# Fitting a nanobody to the helices of a transcriptional regulator

A glutamine sat among the leucines of a helical surface, offering hydrogen bonds in largely oily surroundings. That surface belonged to our target, a transcriptional regulator from Actinomadura, or possibly one domain of it.

Target sequence: MNLDPVIHTPARLQIVSLLATATEAEFAFVRDSLDMSDSVVSKHAGALEKAGYIEIRKGYVGKRPRTWFKLTKEGRRAFDEYVTNLQQIVGRPLTDTARTDR

Starting nanobody: QVQLQESGGGLEQPGGSLRLSCATSGVDGVILLLGWYRQAPGKQRELVATFILDIDIDYADFVEGRFTISRDNAKNTVYLQMNGLRPEDTAVYYCHALVYSFETGSAGFYWGQGTQVTVSS

Backbone model:
């Protein structure tokens, strides 16, 4: 079974799953929602960015630096493909539209 | 609604064993992760062991072969067999699930209430 090794880890799967639901998420939100340390988030976000699966945006709120993450189109495609491979295991339809056509 | 209920914690001596159980219910979707985290006083919660897609298992390095994760799908239960317990293993152990819904296209993150494991020094 060809599962994407960048996505197929507990930390990165959680990050990608969270970002698949949101338009964009701040570093602190990802850290706190997933109960990760700053270093763990930075490490895995870096790996996801290197793979082209997320974009990292930096800015400021007041004088404090802030970092945001967003799933790229390629990252979304990779996550959807990863989940589709799992669909073969559980035998469920891929989308709500597909469920209504059965 | 997804619910996770841990049991099996307790007080043990160094070198002892415990078996933790986590009963799952209310899952409407695909389980992407199902496993165990722990949190010792004053520390961040850390991964102990988890199933990934029910095909792979990831163990934290500190487990060092002492713990084994397993599951019984007929009982909707995941287990953590803990052998060779050390005082450093003292923590609250949490069951954790990441569940993906094809209906909503989103993932849910779920935690149990935790079960205390104490290993005397």
């Amino acid at each position: 079974m060809n599962l994407d090794p960048v996505i197929h880890t507990p930390a990165r799967l959680q990050i990608v799953s969270l970002l698949a639901t949101a338009t964009e998420a701040e570093f602190a939100f990802v850290r706190d929602s997933l109960d990760m340390s700053d270093s763990v988030v930075s490490k895995h976000a870096g790996a996801l960015e290197k793979a082209g699966y997320i974009e990292i945006r930096k800015g400021y709120v007041g004088k404090r630096p802030r970092t945001w993450f967003k799933l790229t189109k390629e990252g979304r495609r990779a996550f959807d493909e990863y989940v589709t491979n799992l669909q073969q295991i559980v035998g469920r339809p891929l989308t709500d539209t597909a469920r209504t056509d059965r | 609604q997804v619910q996770l209920q841990e049991s099996g914690g307790g007080l043990e001596q160094p070198g002892g064993s415990l078996r933790l159980s986590c009963a799952t219910s209310g899952v409407d979707g695909v389980i992407l992760l199902l496993g165990w985290y722990r949190q010792a006083p004053g520390k961040q919660r850390e991964l102990v062991a988890t199933f990934i897609l029910d095909i792979d298992i990831d163990y934290a390095d500190f487990v060092e072969g002492r713990f084994t994760i397993s599951r019984d799908n007929a009982k909707n239960t995941v287990y953590l067999q803990m052998n060779g317990l050390r005082p450093e293993d003292t923590a609250v152990y949490y069951c954790h699930a990441l569940v993906y819904s094809f209906e909503t296209g989103s993932a849910g993150f779920y935690w149990g209430q935790g079960t205390q494991v104490t290993v005397s020094s």

Every structure and binding change here came from a computational model, and none was measured. Numbering runs sequentially along each chain, without an antibody scheme.

The glutamine was the target's Gln14, hydrogen-bonded by the nanobody's Tyr37 and His96. At each step, a script mutated the best nanobody so far, which we will call the reference.

## Leu98Lys/Phe102Ile

We began in CDR3, where Leu98 lay against the target's Leu13, Gln14 and Ser17, and Phe102 against its Val83 and Gln87. In the Leu98Lys/Phe102Ile variant, predicted recognition of the target was far poorer than in the reference. No reliable binding arrangement emerged. Burying lysine's charge may have been costly, though the two mutations could not be separated.

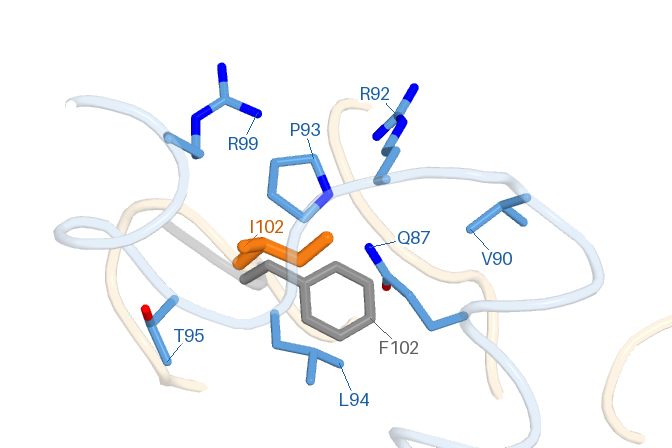
Phe102Ile laid onto the reference pose near the target's Gln87, Val90 and Leu94, with the old side chain gray, the new one orange and target residues blue. These views use one predicted model apiece and draw its polar contacts as dashes; the text follows the consensus of the predictions, so the two can differ.

## Asp56Asn

Asp56, in CDR2, hydrogen-bonded to the target's His8. The sequence containing Asp56Asn was predicted to bind much more loosely. The model could not place it with confidence. Asparagine is nearly the same shape but neutral, so the carboxylate itself probably mattered.

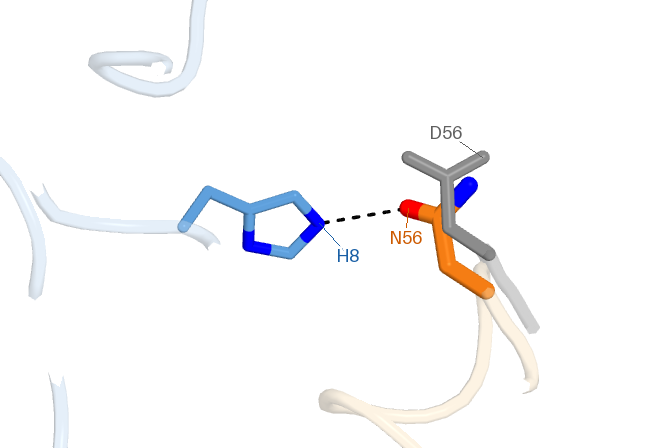
Asp56Asn beside the target's His8.

## Ile52Val/Asp58Asn

Both CDR2 residues touched the target's Pro10, and Ile52 also reached His8. Set against the reference, the Ile52Val/Asp58Asn variant showed inferior computed binding. The same contacts remained, so they did not explain the decline; a smaller side chain or a lost charge could have contributed.

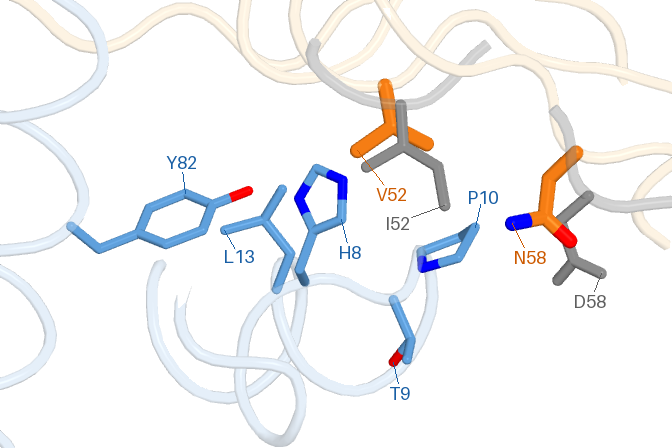
Ile52Val/Asp58Asn near the target's His8 and Pro10.

## Phe109Leu

Phe109, in CDR3, spanned the target's Gln14, Leu18 and Leu34. With Phe109Leu, predicted recognition was poorer than in the reference. Leucine retained only Leu34, and elsewhere the nanobody's Leu53 lost the target's Tyr82. Leucine was apparently too small to cover the ring's patch.

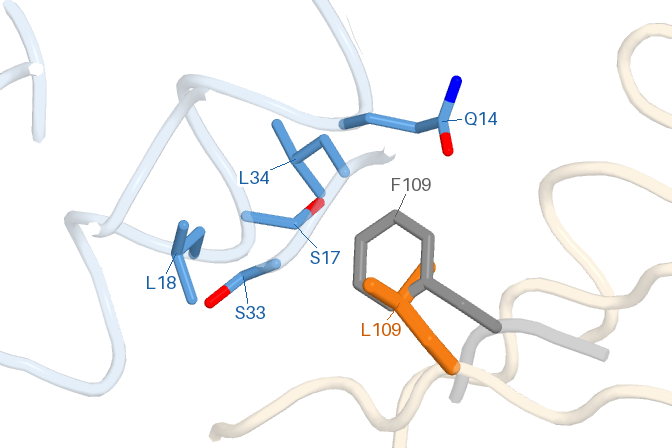
Phe109Leu with the target's Gln14, Leu18 and Leu34.

## Thr104Glu

Thr104, in CDR3, had no lasting contact with the target. The Thr104Glu sequence was expected to bind about as tightly as the reference. Glutamate found no steady partner either, presumably facing solvent, and we did not keep it.

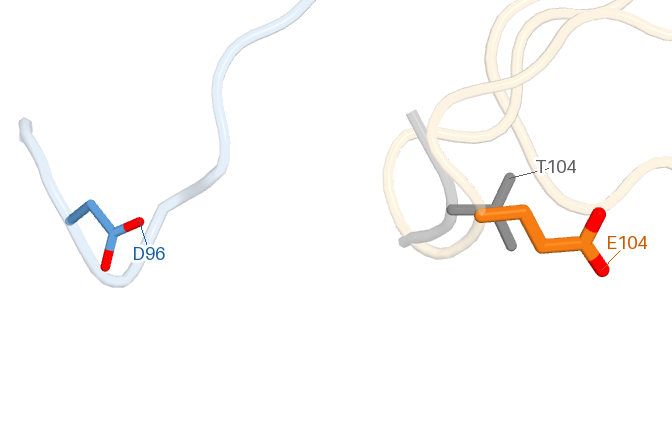
Thr104Glu with the target's Asp96.

## Leu98Asn/Ser106Glu

In CDR3, Leu98 rested on the target's Leu13, Gln14 and Ser17, while Ser106 touched its Thr21. Compared with the reference, Leu98Asn/Ser106Glu had superior predicted binding, and it became the new reference. Asn98 hydrogen-bonded to Ser17, and Glu106 stayed against Thr21. A compact, neutral amide may have suited the serine hydroxyl better than leucine or lysine, but neither mutation was tested alone.

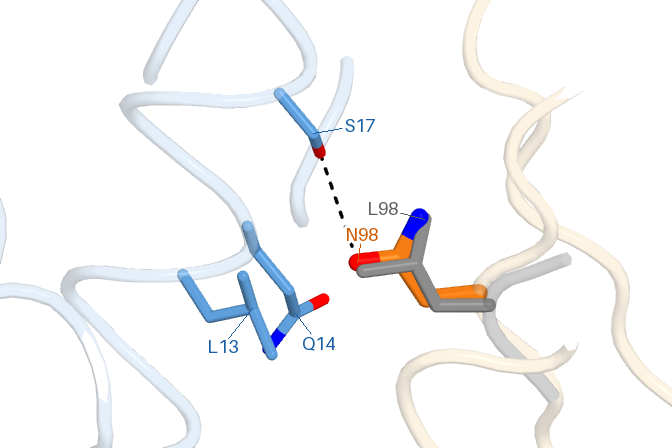
Leu98Asn with the target's Leu13, Gln14 and Ser17.

## Thr50Trp/Asp54Tyr

In CDR2, Thr50 met the target's Pro10, and Asp54 its Val90. In the Thr50Trp/Asp54Tyr variant, modelled recognition was far poorer. Both rings kept those partners, and the nanobody's Asn98 gained contact with Gln14, but its Leu33 lost Leu13 and its Asp58 lost Pro10. The added bulk probably disturbed neighbouring packing.

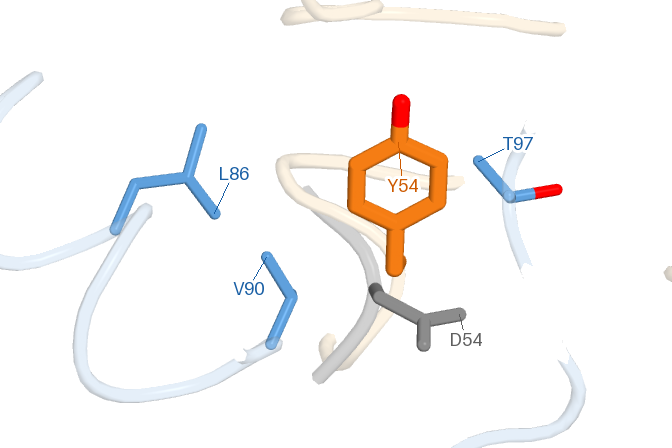
Asp54Tyr near the target's Leu86 and Val90.

## Phe102Leu

Phe102, in CDR3, leaned on the target's Val83 and Gln87. The sequence containing Phe102Leu was predicted to bind more tightly, and we carried it forward as the reference. Leucine kept only Val83, so extra contact did not explain the gain. Perhaps it fitted more comfortably than the ring; the earlier isoleucine, paired with Lys98, offered no fair comparison.

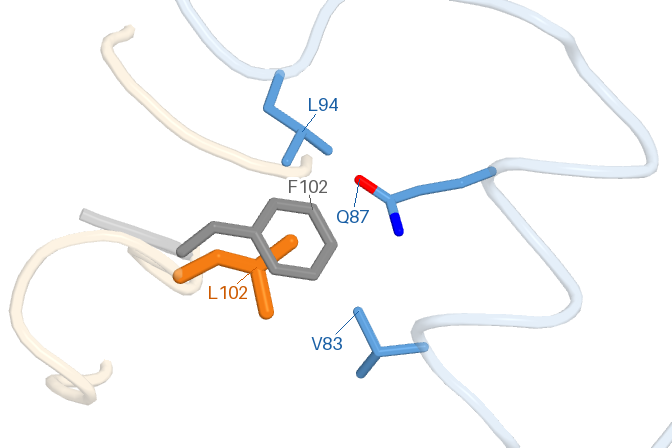
Phe102Leu with the target's Val83, Gln87 and Leu94.

## Thr50Asn/Tyr100Asp

Thr50 in CDR2 touched the target's Pro10, while Tyr100 in CDR3 covered its Phe79 and Val83. Against the reference, the computed binding of Thr50Asn/Tyr100Asp was far inferior. No dependable complex was found. Replacing an aromatic ring with a charge on a hydrophobic patch was a plausible cause, though Asn50 may have contributed.

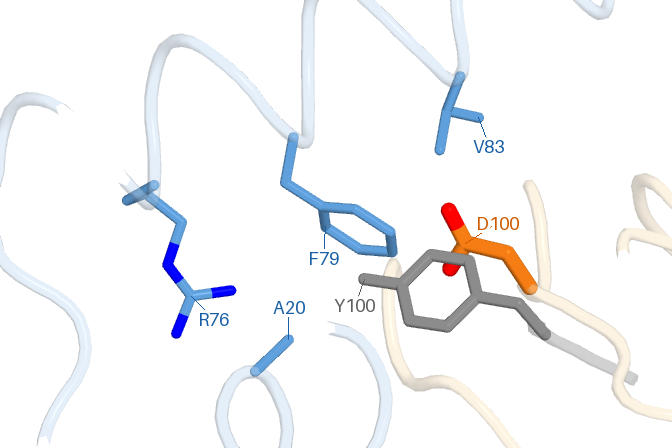
Tyr100Asp near the target's Phe79 and Val83.

## Tyr100Trp/Phe109Leu

These CDR3 rings served different patches of the target: Tyr100 on Phe79 and Val83, Phe109 on Gln14, Leu18 and Leu34. In the Tyr100Trp/Phe109Leu variant, predicted recognition was poorer. Tryptophan additionally reached Ser17 and Ala20, while Leu109 touched only Ser33 and Leu34. Phe109Leu had already been unfavorable alone, so it might account for the decline, leaving tryptophan's effect uncertain.

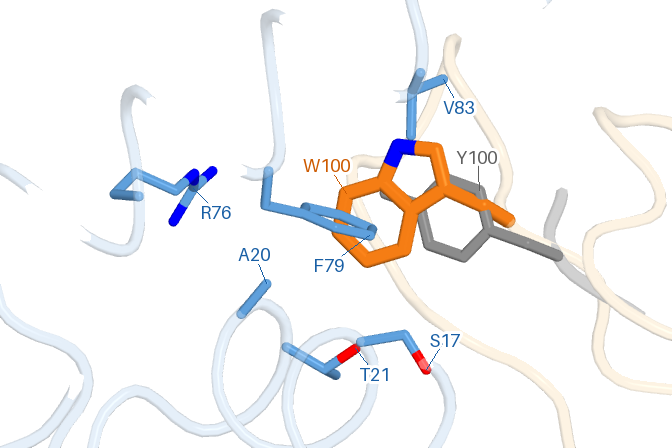
Tyr100Trp with the target's Ser17, Ala20, Phe79 and Val83.

## Leu32Pro/Leu33Lys

In CDR1, Leu32 contacted the target's Leu13 and Phe79, and Leu33 its Pro10, Leu13 and Gln14. The Leu32Pro/Leu33Lys sequence was expected to bind far more loosely. Its placement was uncertain. Proline restricts the backbone and lysine resists burial, so either could have spoiled this hydrophobic centre.

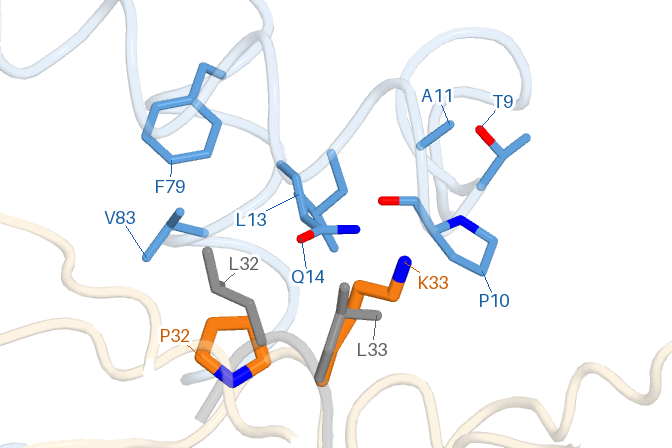
Leu32Pro/Leu33Lys laid onto the reference pose near the target's Pro10, Leu13, Gln14 and Phe79.

## Phe109Asn

We returned to CDR3's Phe109, lying across the target's Gln14, Leu18 and Leu34. Set beside the reference, Phe109Asn showed greatly inferior predicted binding. The model settled on no convincing arrangement. Leucine had at least preserved hydrophobic character; asparagine gave up both that and size, suggesting that both mattered.

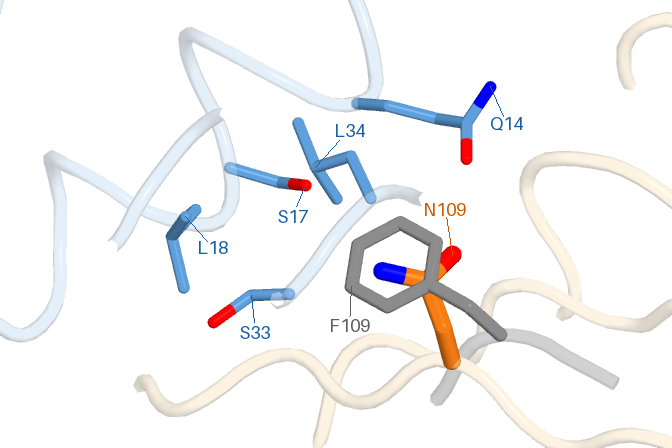
Phe109Asn near the target's Gln14, Leu18 and Leu34.

## Ala107Phe

Ala107, in CDR3, nestled against the target's Ser17 while its backbone hydrogen-bonded to Thr21. With Ala107Phe, computed recognition was much poorer. No trustworthy complex resulted. Where a backbone came this close to the helix, there was probably no room for a ring.

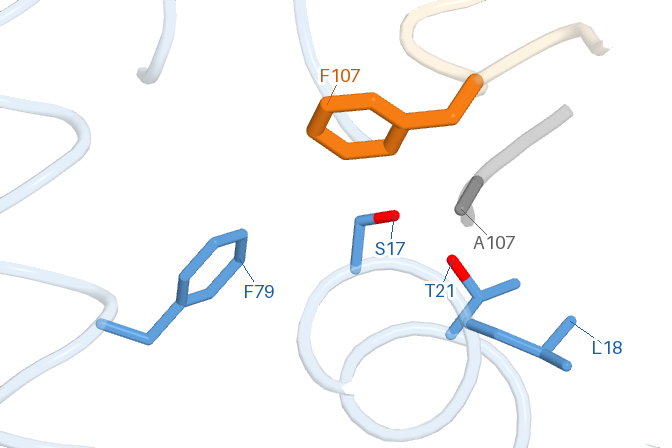
Ala107Phe near the target's Ser17, Leu18 and Thr21.

## Leu53Phe/Asp56Gln

In CDR2, Leu53 sat on the target's Tyr82 and Leu86, and Asp56 hydrogen-bonded to its His8. The sequence containing Leu53Phe/Asp56Gln was predicted to bind much more loosely. The nanobody shifted: Phe53 traded Tyr82 for Val90, and framework Arg45 gained packing against the target's Asp35. Gln56 still bonded to His8, so that bond was not enough. As with Asp56Asn, the missing charge may have mattered, although the larger ring could also have been responsible.

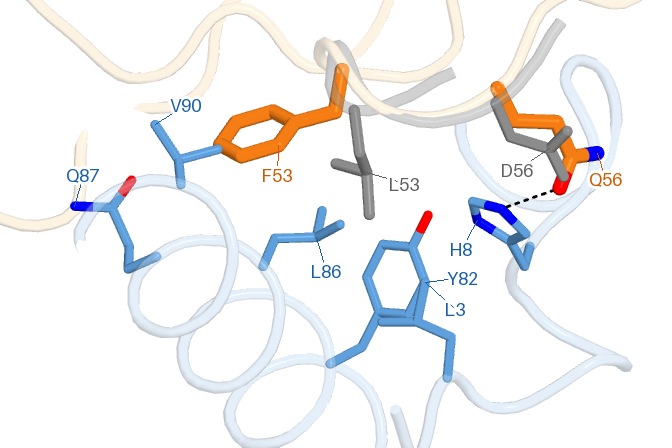
Leu53Phe/Asp56Gln with the target's His8, Tyr82, Leu86 and Val90.

## Val30Glu

Val30, in CDR1, only grazed the target's Val83, Leu86 and Leu94. The modelled binding of Val30Glu was essentially indistinguishable from that of the reference, which we retained. Glutamate lay against Leu86 and hydrogen-bonded to Gln87, which the nanobody's Leu102 now also touched. The cost of stripping water from the carboxylate may have offset these additions.

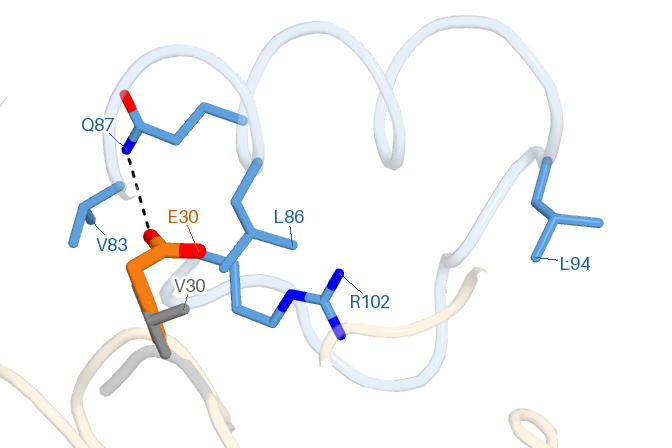
Val30Glu with the target's Val83, Leu86, Gln87 and Leu94.

## Asp28His

Asp28, in CDR1, brushed the target's Thr95. In the Asp28His variant, predicted recognition roughly equalled that of the reference, so we left it behind. Histidine made no persistent contact, although the nanobody's Val30 settled against the target's Val83. This position appeared too peripheral to matter much.

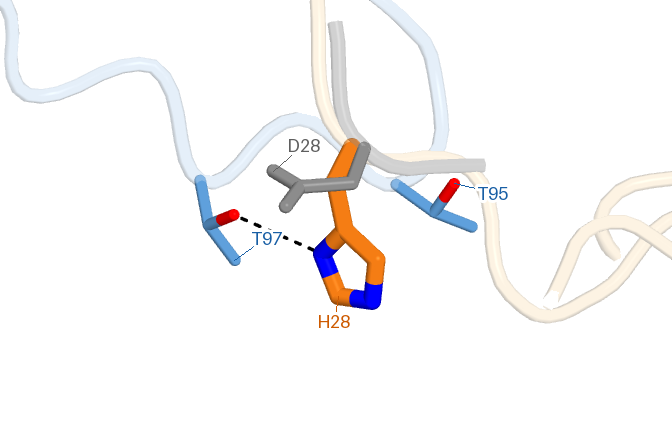
Asp28His near the target's Thr95 and Thr97.

## Leu32Lys

Leu32, in CDR1, bridged the target's Leu13 and Phe79. The Leu32Lys sequence was expected to bind far more loosely. The model could not position it reliably. This mutation stood alone, and it suggested that those hydrophobic neighbours offered a charge no compensation for leaving water.

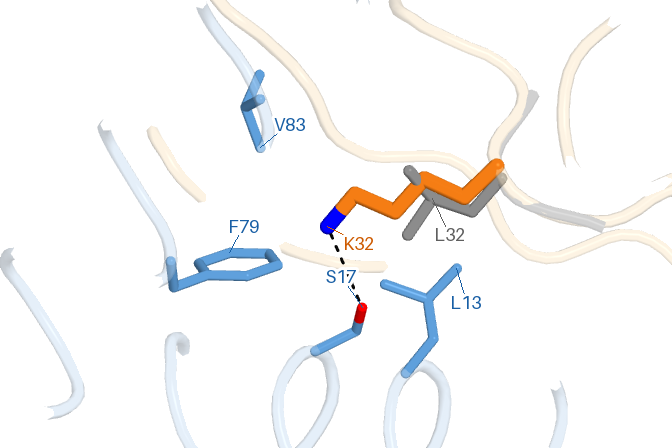
Leu32Lys near the target's Leu13 and Phe79.

## Leu33Pro

Leu33, in CDR1, fitted against the target's Pro10, Leu13 and Gln14. Compared with the reference, Leu33Pro had far inferior computed binding. No well-defined complex appeared. Proline lacks leucine's reach and a backbone hydrogen-bond donor, so it may have upset both packing and local shape. Like the earlier lysine, it probably could not supply leucine's hydrophobic fit.

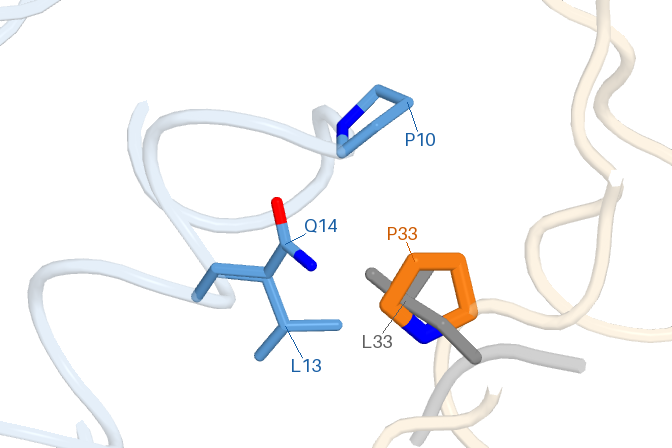
Leu33Pro near the target's Pro10, Leu13 and Gln14.

## What the predictions favored

The best design overall carried Leu98Asn/Phe102Leu/Ser106Glu. Its predicted binding was far better than that of the starting nanobody, and its interface was modelled with confidence.

Final nanobody: QVQLQESGGGLEQPGGSLRLSCATSGVDGVILLLGWYRQAPGKQRELVATFILDIDIDYADFVEGRFTISRDNAKNTVYLQMNGLRPEDTAVYYCHANVYSLETGEAGFYWGQGTQVTVSS

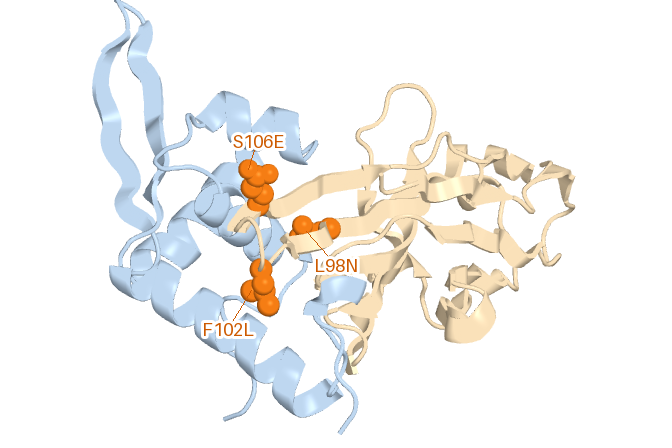
The final complex, with the target pale blue, the nanobody pale orange and side chains that differ from the start as orange spheres.

The predictions favored hydrophobic cover for the target's helices: the nanobody's Leu32 and Leu33 around Leu13, its Phe109 across Gln14, Leu18 and Leu34, and its Leu102 on Val83. Tyr100 over the target's Phe79, and Ile52 and Leu53 in CDR2, also seemed worth keeping, though they were changed only in pairs.

Among polar partners, the model preferred the nanobody's charged Asp56 beside the target's His8, and its Asn98 at Ser17 together with Glu106 at Thr21. The framework's Tyr37 and CDR3's His96 bonded to the target's Gln14, and Arg45 formed a salt bridge with its Asp35, but these were never mutated. Nanobody positions 28, 30 and 104 tolerated the changes tried, without benefit.

The predictions argued against charge or proline at the nanobody's central leucines, shrinking Phe109, neutralizing Asp56, and crowding Ala107 or, less certainly, CDR2. They favored side chains matched in size and chemistry to each patch, since added contacts alone did not ensure tighter computed binding.